Our starting design was an 88-residue minibinder set against a ChrR-like cupin domain-containing protein from Actinomycota. Every structure and binding outcome here was computed, and none was measured at the bench.

The target: MTADPNISMPWQTPVAVDDLEPSVYRVLDDGALDTDTWRKTVVAPPMGEAVFYVRLGPGASSPRHWHPSDTVYIVRRGELVIPGEGTYREGEVRWVRGGTAYGPEMGGPDGVEFWFVSMGPFGTIDPDVVPPPPREE

The starting binder: RRYDDLSDEEFEKERKRKIKDLLEFAKEKGFDEEIIEALEDMQNNGLNKELAKKVLKYAIETNDDDNEEFFYAPAVLFFMASDDYYIV

Folding the sequences together gives this model.
Amino acid sequence: MTADPNISMPWQTPVAVDDLEPSVYRVLDDGALDTDTWRKTVVAPPMGEAVFYVRLGPGASSPRHWHPSDTVYIVRRGELVIPGEGTYREGEVRWVRGGTAYGPEMGGPDGVEFWFVSMGPFGTIDPDVVPPPPREE
Amino acid sequence: RRYDDLSDEEFEKERKRKIKDLLEFAKEKGFDEEIIEALEDMQNNGLNKELAKKVLKYAIETNDDDNEEFFYAPAVLFFMASDDYYIV
């Protein structure tokens, strides 16, 4: 077991989300950046747990995917829409077991902002490229 | 662009460490030579999405319920080799 320098600290220096720079990553069909969709990284040690603060703008959609670790969404503003699963509103909490493919996930009419916590190593995998492990019944 | 807060040098160091740990584990468990060769290739030549996918698929197919560390490491390695770093 190798100590991760970022994980070996007893605590993270406090971070105000408003002070973090958003990472704008979504490219629209015409090549322009979608500046209303972004992610802020609060904690992302290499190969460990992660804490992000995320916005999906209205109509923004993330494709179907799965994570290796359990993840938690805590909706702070707007609505998170996952067709076939449901809509999560302000104050609601969504817990997802690792190895569960879901999505697309979408911002509602006013978008959505939410905390995202990966409760173990973070990764995002396309199930059409690598299917998740079989689930016990 | 990566989801992490690492410099390019820190990322390269972490990649090498992760592959080294996987190689040690894979050799100890007697994994198929093709998988060991894929890990050695990536150790020497850098991340490769198709090789990382091969390793991850193998890990999923051979996963022992008692060995979650083996599953997590290949999944993260494949993610590090992928272009979609920001999707949660």
């Amino acid at each position: 077991m190798t100590a991760d320098p970022n994980i070996s600290m007893p605590w993270q220096t406090p971070v105000a989300v408003d002070d973090l720079e958003p990472s704008v990553y979504r490219v629209l069909d015409d090549g322009a950046l979608d500046t209303d969709t972004w992610r802020k990284t609060v904690v992302a040690p290499p190969m460990g747990e992660a804490v992000f603060y995320v916005r999906l703008g209205p109509g923004a959609s993330s494709p179907r995917h799965w994570h290796p670790s359990d993840t938690v969404y805590i909706v702070r503003r707007g609505e998170l829409v996952i067709p076939g699963e449901g809509t999560y509103r302000e104050g609601e909490v969504r817990w997802v077991r690792g190895g569960t493919a879901y999505g697309p996930e979408m911002g509602g009419p006013d978008g959505v902002e939410f905390w995202f916590v990966s409760m173990g190593p973070f990764g995002t995998i396309d199930p059409d490229v690598v299917p998740p492990p079989p689930r016990e019944e | 662009r990566r989801y992490d807060d690492l410099s390019d040098e820190e990322f390269e160091k972490e990649r090498k460490r992760k592959i080294k740990d996987l190689l040690e584990f894979a050799k100890e468990k007697g994994f198929d030579e093709e998988i060991i060769e894929a890990l050695e290739d990536m150790q020497n030549n850098g991340l490769n999405k198709e090789l990382a996918k091969k390793v991850l698929k193998y890990a999923i197919e051979t996963n022992d319920d008692d060995n979650e560390e083996f599953f997590y490491a290949p999944a993260v390695l494949f993610f590090m080799a992928s272009d979609d770093y920001y999707i949660v």

Let's look at how it sat. The binder's first helix rested on target P46 and M47, and its third leaned on target W66, V129, V130 and P133. Helix 4 spread aromatic rings over the target loops around P68 and P121 to I125. The binder's tail, Y85 to V88, made backbone hydrogen bonds to the target, including at R39 and T124.

Each step made swaps in the best binder so far, which I'll call the parent.

## Step 1: D65 and Y86

We began with D65→H/Y86→V. Loop residue D65 sat near the like charge of target E136, while Y86 touched target S23, Y25 and R39. After these swaps, the binder was predicted to hold on more loosely than the parent. No reliable pose emerged, but losing the large ring may have outweighed any relief from repulsion.

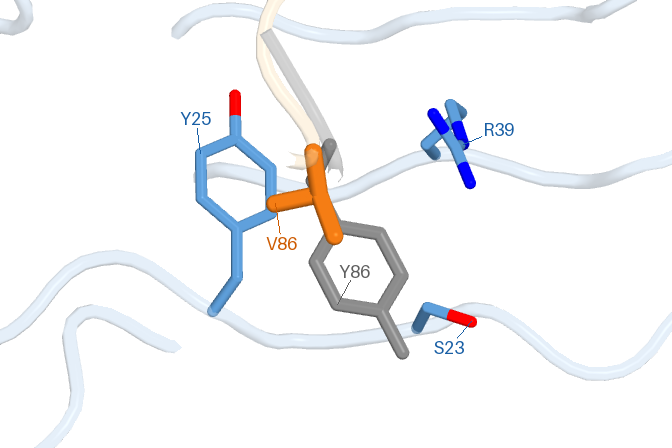
Binder Y86→V beside target S23, Y25 and R39, with the old side chain gray, the new one orange and target residues blue. These views use one predicted model apiece and draw its polar contacts as dashes; some don't hold up in repeat predictions, and the text doesn't count them.

## Step 2: D5 and E14

Consider D5→E/E14→D. In the opening loop, D5 grazed target A44; on helix 1, E14 lay against target P46 and M47. Relative to the parent, predicted affinity was lowered, and the binder's placement was uncertain. Both swaps preserved charge, so side-chain length may have mattered, or aspartate's poorer fit in helices.

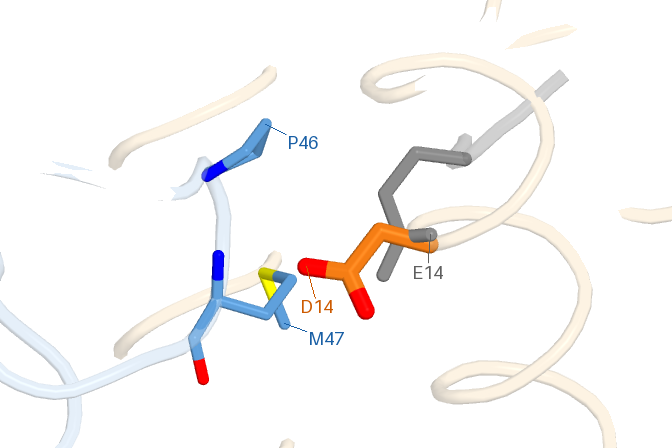
Binder E14→D beside target P46 and M47.

## Step 3: Y3, L56 and K57

Next came Y3→F/L56→R/K57→N. Y3 brushed target T41, A44, M47 and F122, and both helix 3 residues rested on target V130. With these swapped in, the design ended up a weaker predicted binder, without a trustworthy pose. Arginine may have suited leucine's greasy contact poorly, though we can't separate the three swaps.

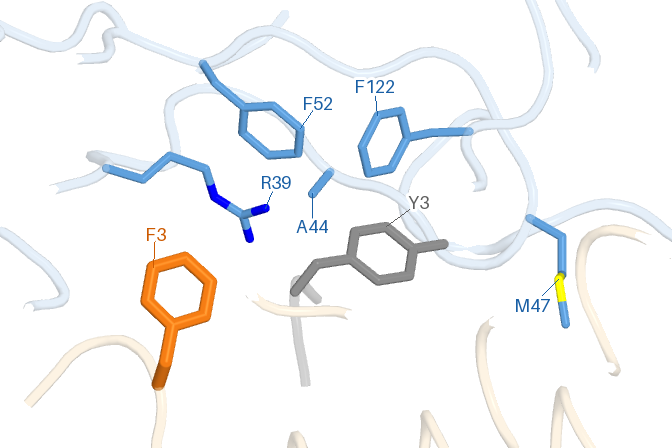
Binder Y3→F, laid onto the earlier design's pose, near target A44, M47 and F122.

## Step 4: F71 and Y86

F71→I/Y86→L replaced two rings. F71, on helix 4, met target W66, P68 and P133, while Y86 met target S23, Y25 and R39. Versus the parent, this variant was expected to be the weaker binder. Its contacts were unresolved, but perhaps a branched side chain could not replace a flat aromatic face at one or both sites.

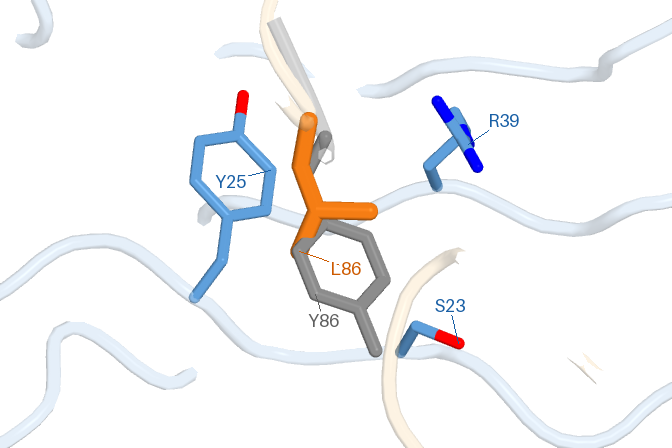
Binder Y86→L beside target S23, Y25 and R39.

## Step 5: R17 and F79

In R17→Y/F79→Q, the old arginine on helix 1 only skimmed target M47, and the phenylalanine on helix 4 covered target F122, G123 and T124. After the swaps, the modelled grip was looser than the parent's. With no dependable structure, the cause stayed open.

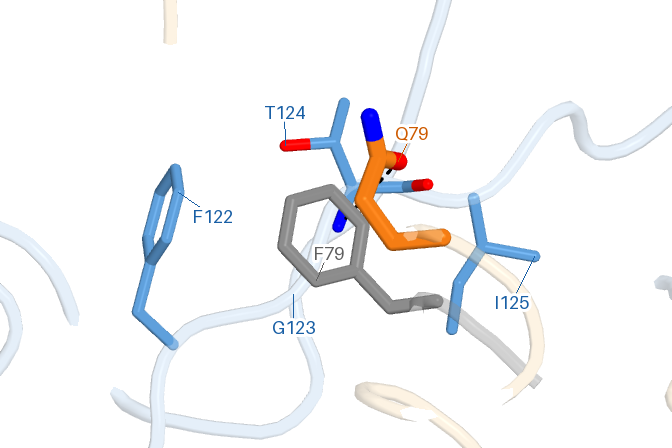
Binder F79→Q beside target F122, G123, T124 and I125.

## Step 6: Y3, E14 and A75

Now consider Y3→L/E14→D/A75→L. Y3 lightly touched the patch around target M47, E14 met target P46 and M47, and A75 on helix 4 sat against target P68. Computed affinity fell below the parent's, and no clear pose formed. Leucine may have crowded alanine's space, and E14→D had now appeared in two setbacks. The starting design remained the parent.

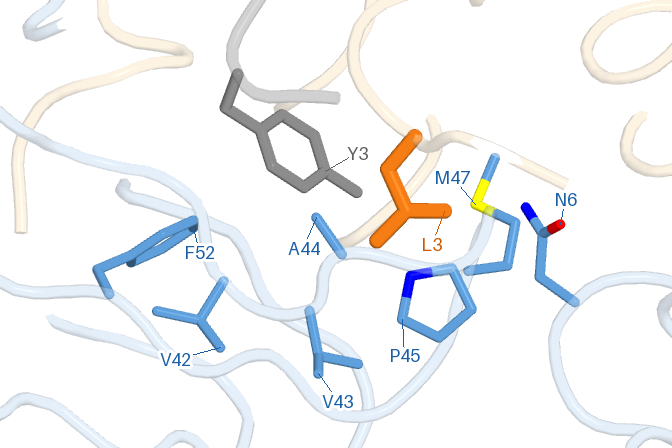
Binder Y3→L, laid onto the earlier design's pose, near target A44, M47 and F52.

## Step 7: R2, Y3 and D5

R2→S/Y3→F/D5→Y rewrote the opening loop. R2 had no steady partner, Y3 brushed the target's M47 patch, and D5 grazed target A44. With these swapped in, the design became a far stronger predicted binder and our new parent.

F3 now pressed on target M47, and Y5 on target T41, A44 and F52. The binder's tail also rearranged, with Y85 losing its backbone bond to target R39. A ring plausibly suited this largely nonpolar patch better than aspartate had, although the credit belongs to the trio.

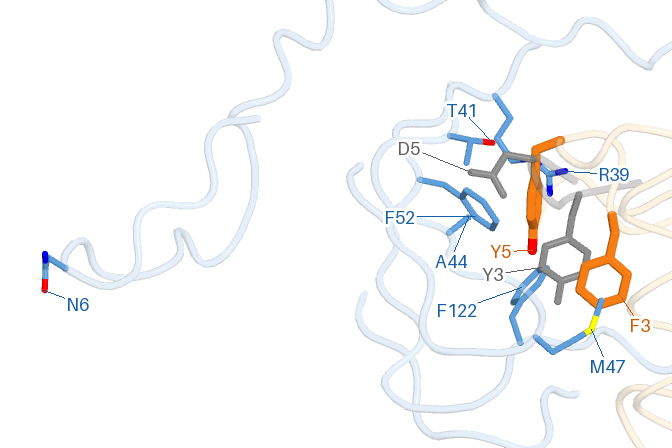
Binder Y3→F/D5→Y among target T41, A44, M47, F52 and F122.

## Step 8: K57 and Y72

K57→R/Y72→L altered a helix 3 contact with target V130 and a helix 4 contact with target P68 and P121. Versus the new parent, the variant was predicted to be much the weaker binder, and it could not be placed reliably. Aromatic rings stack well on prolines, so losing the tyrosine is a reasonable suspect.

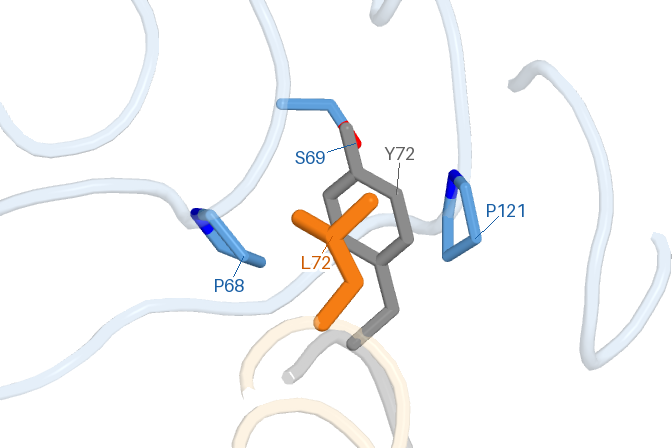
Binder Y72→L beside target P68, S69 and P121.

## Step 9: D4 and K57

Then came D4→G/K57→R. In the parent's opening loop, D4 formed a salt bridge with target R39, while K57 leaned on target V130. After these swaps, the binder was modelled as holding on far more loosely, with no settled pose. Glycine cannot make that bridge, and it may also have left the loop too flexible.

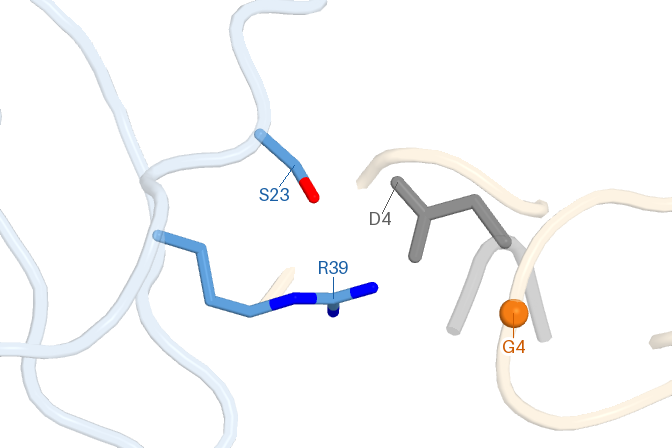
Binder D4→G, laid onto the earlier design's pose, near target S23 and R39.

## Step 10: D4 and F71

Take D4→G/F71→Y, which changed that same partner of target R39 along with the ring touching target W66, P68 and P133. Relative to the parent, predicted affinity dropped sharply.

The pose shifted. G4 made no lasting contact, and Y71 kept target P68 and P133 but lost W66. Binder F3 and Y5 also let go of target M47 and F52, respectively. Two large losses involving D4→G suggested that the salt bridge anchored this loop, though that swap was never tested alone.

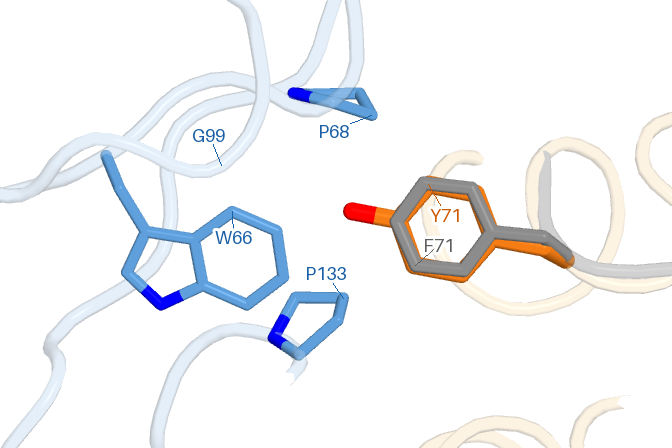
Binder F71→Y beside target W66, P68 and P133.

## Step 11: F79, Y85 and V88

F79→D/Y85→T/V88→G reached from helix 4 into the tail. F79 covered target F122 to T124, Y85 touched target Y25, and V88 met target F116 while its backbone bonded to target T124. With these swapped in, the design ended up a far weaker binder in the prediction. No credible pose remained, but stripping the terminal side chain may have helped unseat the tail.

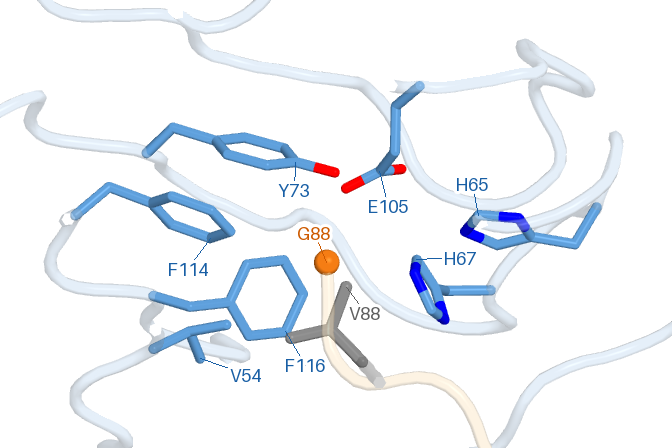
Binder V88→G among target V54, H65, H67, Y73 and F116.

## Step 12: K18 and F78

In K18→E/F78→G, the lysine on helix 1 had rested on target M47, and the phenylalanine on helix 4 on target I125, V129 and V130. Versus the parent, this variant was expected to bind far more weakly. Its contacts were uncertain, but glycine removed a broad hydrophobic surface and may have destabilized the helix.

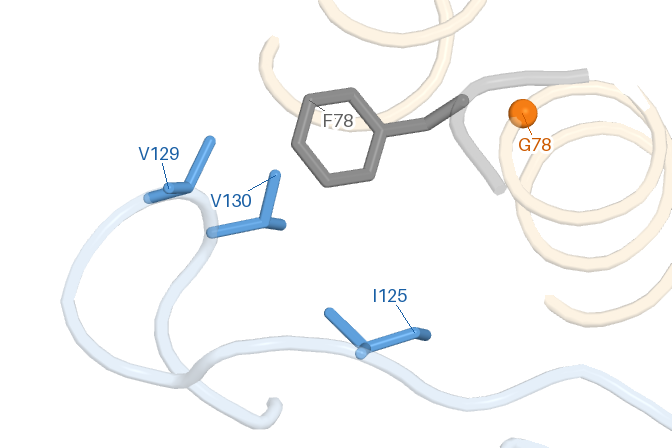
Binder F78→G beside target I125, V129 and V130.

## Step 13: K57 and F79

K57→R/F79→D paired two swaps we've already met. K57 lay against target V130, and F79 across target F122 to T124. After the swaps, the binder was predicted to hold on more tightly than the parent, and it took over that role.

R57 hydrogen-bonded to the backbone of target V129. D79 stayed against target G123 and T124 and bonded to the latter's backbone. Elsewhere, binder S2, D4 and I87 gained hydrogen bonds to target R39, S23 and S62, respectively. Exposed loop backbone probably welcomed these polar partners. Notice that both swaps had appeared in large losses, which now pointed toward their earlier companions.

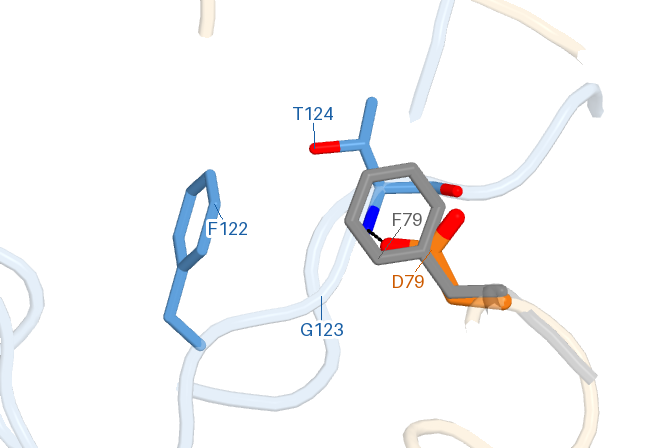
Binder F79→D beside target F122, G123 and T124.

## Step 14: R1 and Y5

Consider R1→Y/Y5→V, back in the opening loop. R1 only grazed target R39, whereas Y5 sat on target T41, A44 and F52. Relative to the parent, computed affinity was greatly lowered.

Y1 found no steady partner, V5 merely brushed target S23, and binder S2 and F3 lost contacts too. Valine was probably too small to hold the loop on that patch.

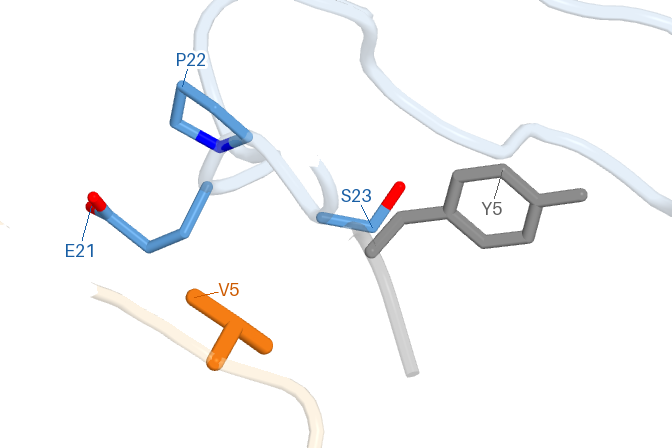
Binder Y5→V, with the old binder laid onto the new pose, near target E21, P22 and S23.

## Step 15: I60 and F78

I60→M/F78→Y changed a helix 3 contact with target W66 and P133, and the ring on target I125, V129 and V130. With these swapped in, the design came out a much weaker predicted binder than the parent.

M60 touched target V130 and P133 but lost W66, and Y78 kept only target I125. The added hydroxyl may have fitted this greasy surface badly, and flexible methionine may have been a poor substitute for branched isoleucine.

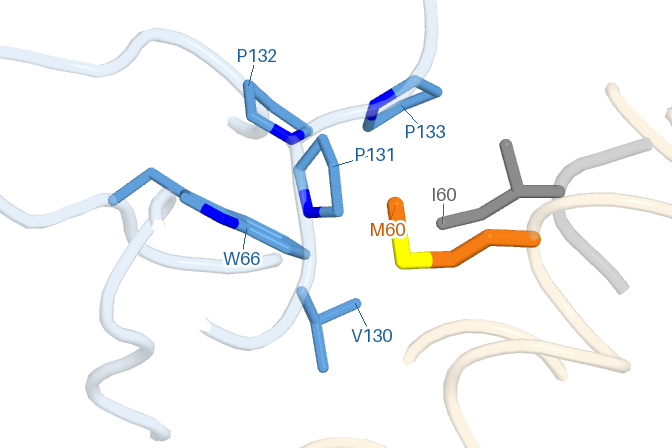
Binder I60→M beside target W66, V130 and P133.

## Step 16: K18 and Y85

K18→I/Y85→V replaced a helix 1 lysine that by now only skimmed target M47, and a tail tyrosine resting on target Y25. Versus the parent, the variant was predicted to be the stronger binder, and both swaps were kept.

I18 settled against target M47, and V85 retained target Y25. Binder F3, E14 and M80 gave up target M47, while F3 gained target P46 and Y5 bonded to the backbone of target A44. Isoleucine plausibly offered methionine a better nonpolar partner, though either swap could have contributed.

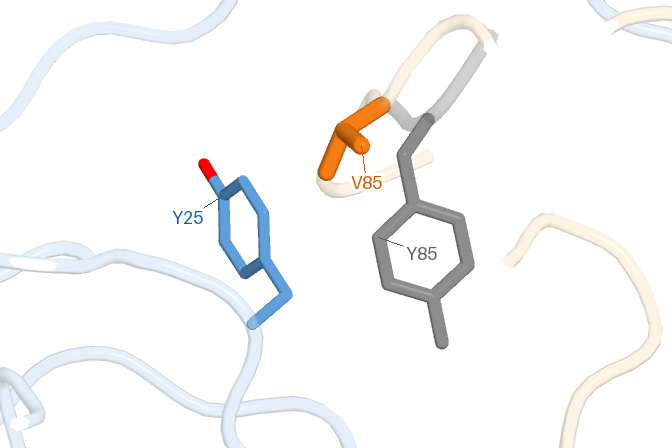
Binder Y85→V beside target Y25.

## What this target wants

The best design overall came from step 16. It carried R2→S/Y3→F/D5→Y/K18→I/K57→R/F79→D/Y85→V and was predicted to bind far better than the start, with a confidently modelled interface.

Its sequence: RSFDYLSDEEFEKERKRIIKDLLEFAKEKGFDEEIIEALEDMQNNGLNKELAKKVLRYAIETNDDDNEEFFYAPAVLFDMASDDVYIV

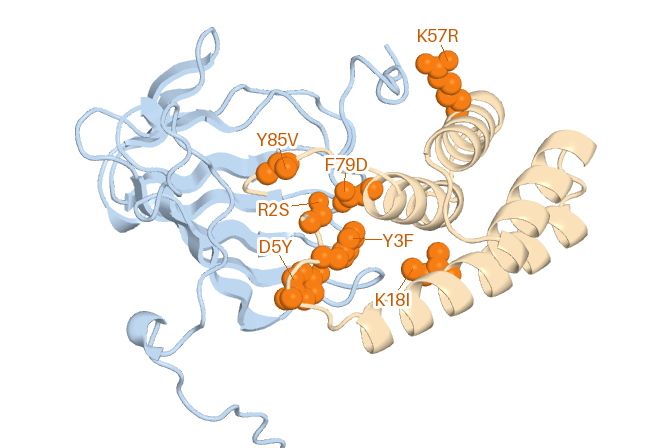
The whole final complex, with the target pale blue, the binder pale orange and side chains that differ from the start as orange spheres.

So what should we take home? In the binder's opening loop, the predictions favored aspartate at 4 for target R39, flanked by aromatic rings: F3 for target P46 and F122, and Y5 for target T41, A44 and F52.

Along the helices, they favored a hydrophobic side chain at 18 for target M47, isoleucine at 60 and phenylalanine at 71 for target W66, tyrosine at 72 for target P68 and P121, and phenylalanine at 78 for target I125, V129 and V130. Where the target offered loop backbone, arginine at 57 and aspartate at 79 did well together. In the tail, valine sufficed at 85, while Y86, I87 and V88 supplied aromatic and branched contacts around target P63, W38 and F116, respectively.

The predictions disfavored designs that put glycine at binder positions 4, 78 or 88, traded the rings at 5, 71, 72 or 86 for aliphatic side chains, added a hydroxyl at 71 or 78, or enlarged A75. Since swaps always came in groups, each of these preferences remains an inference.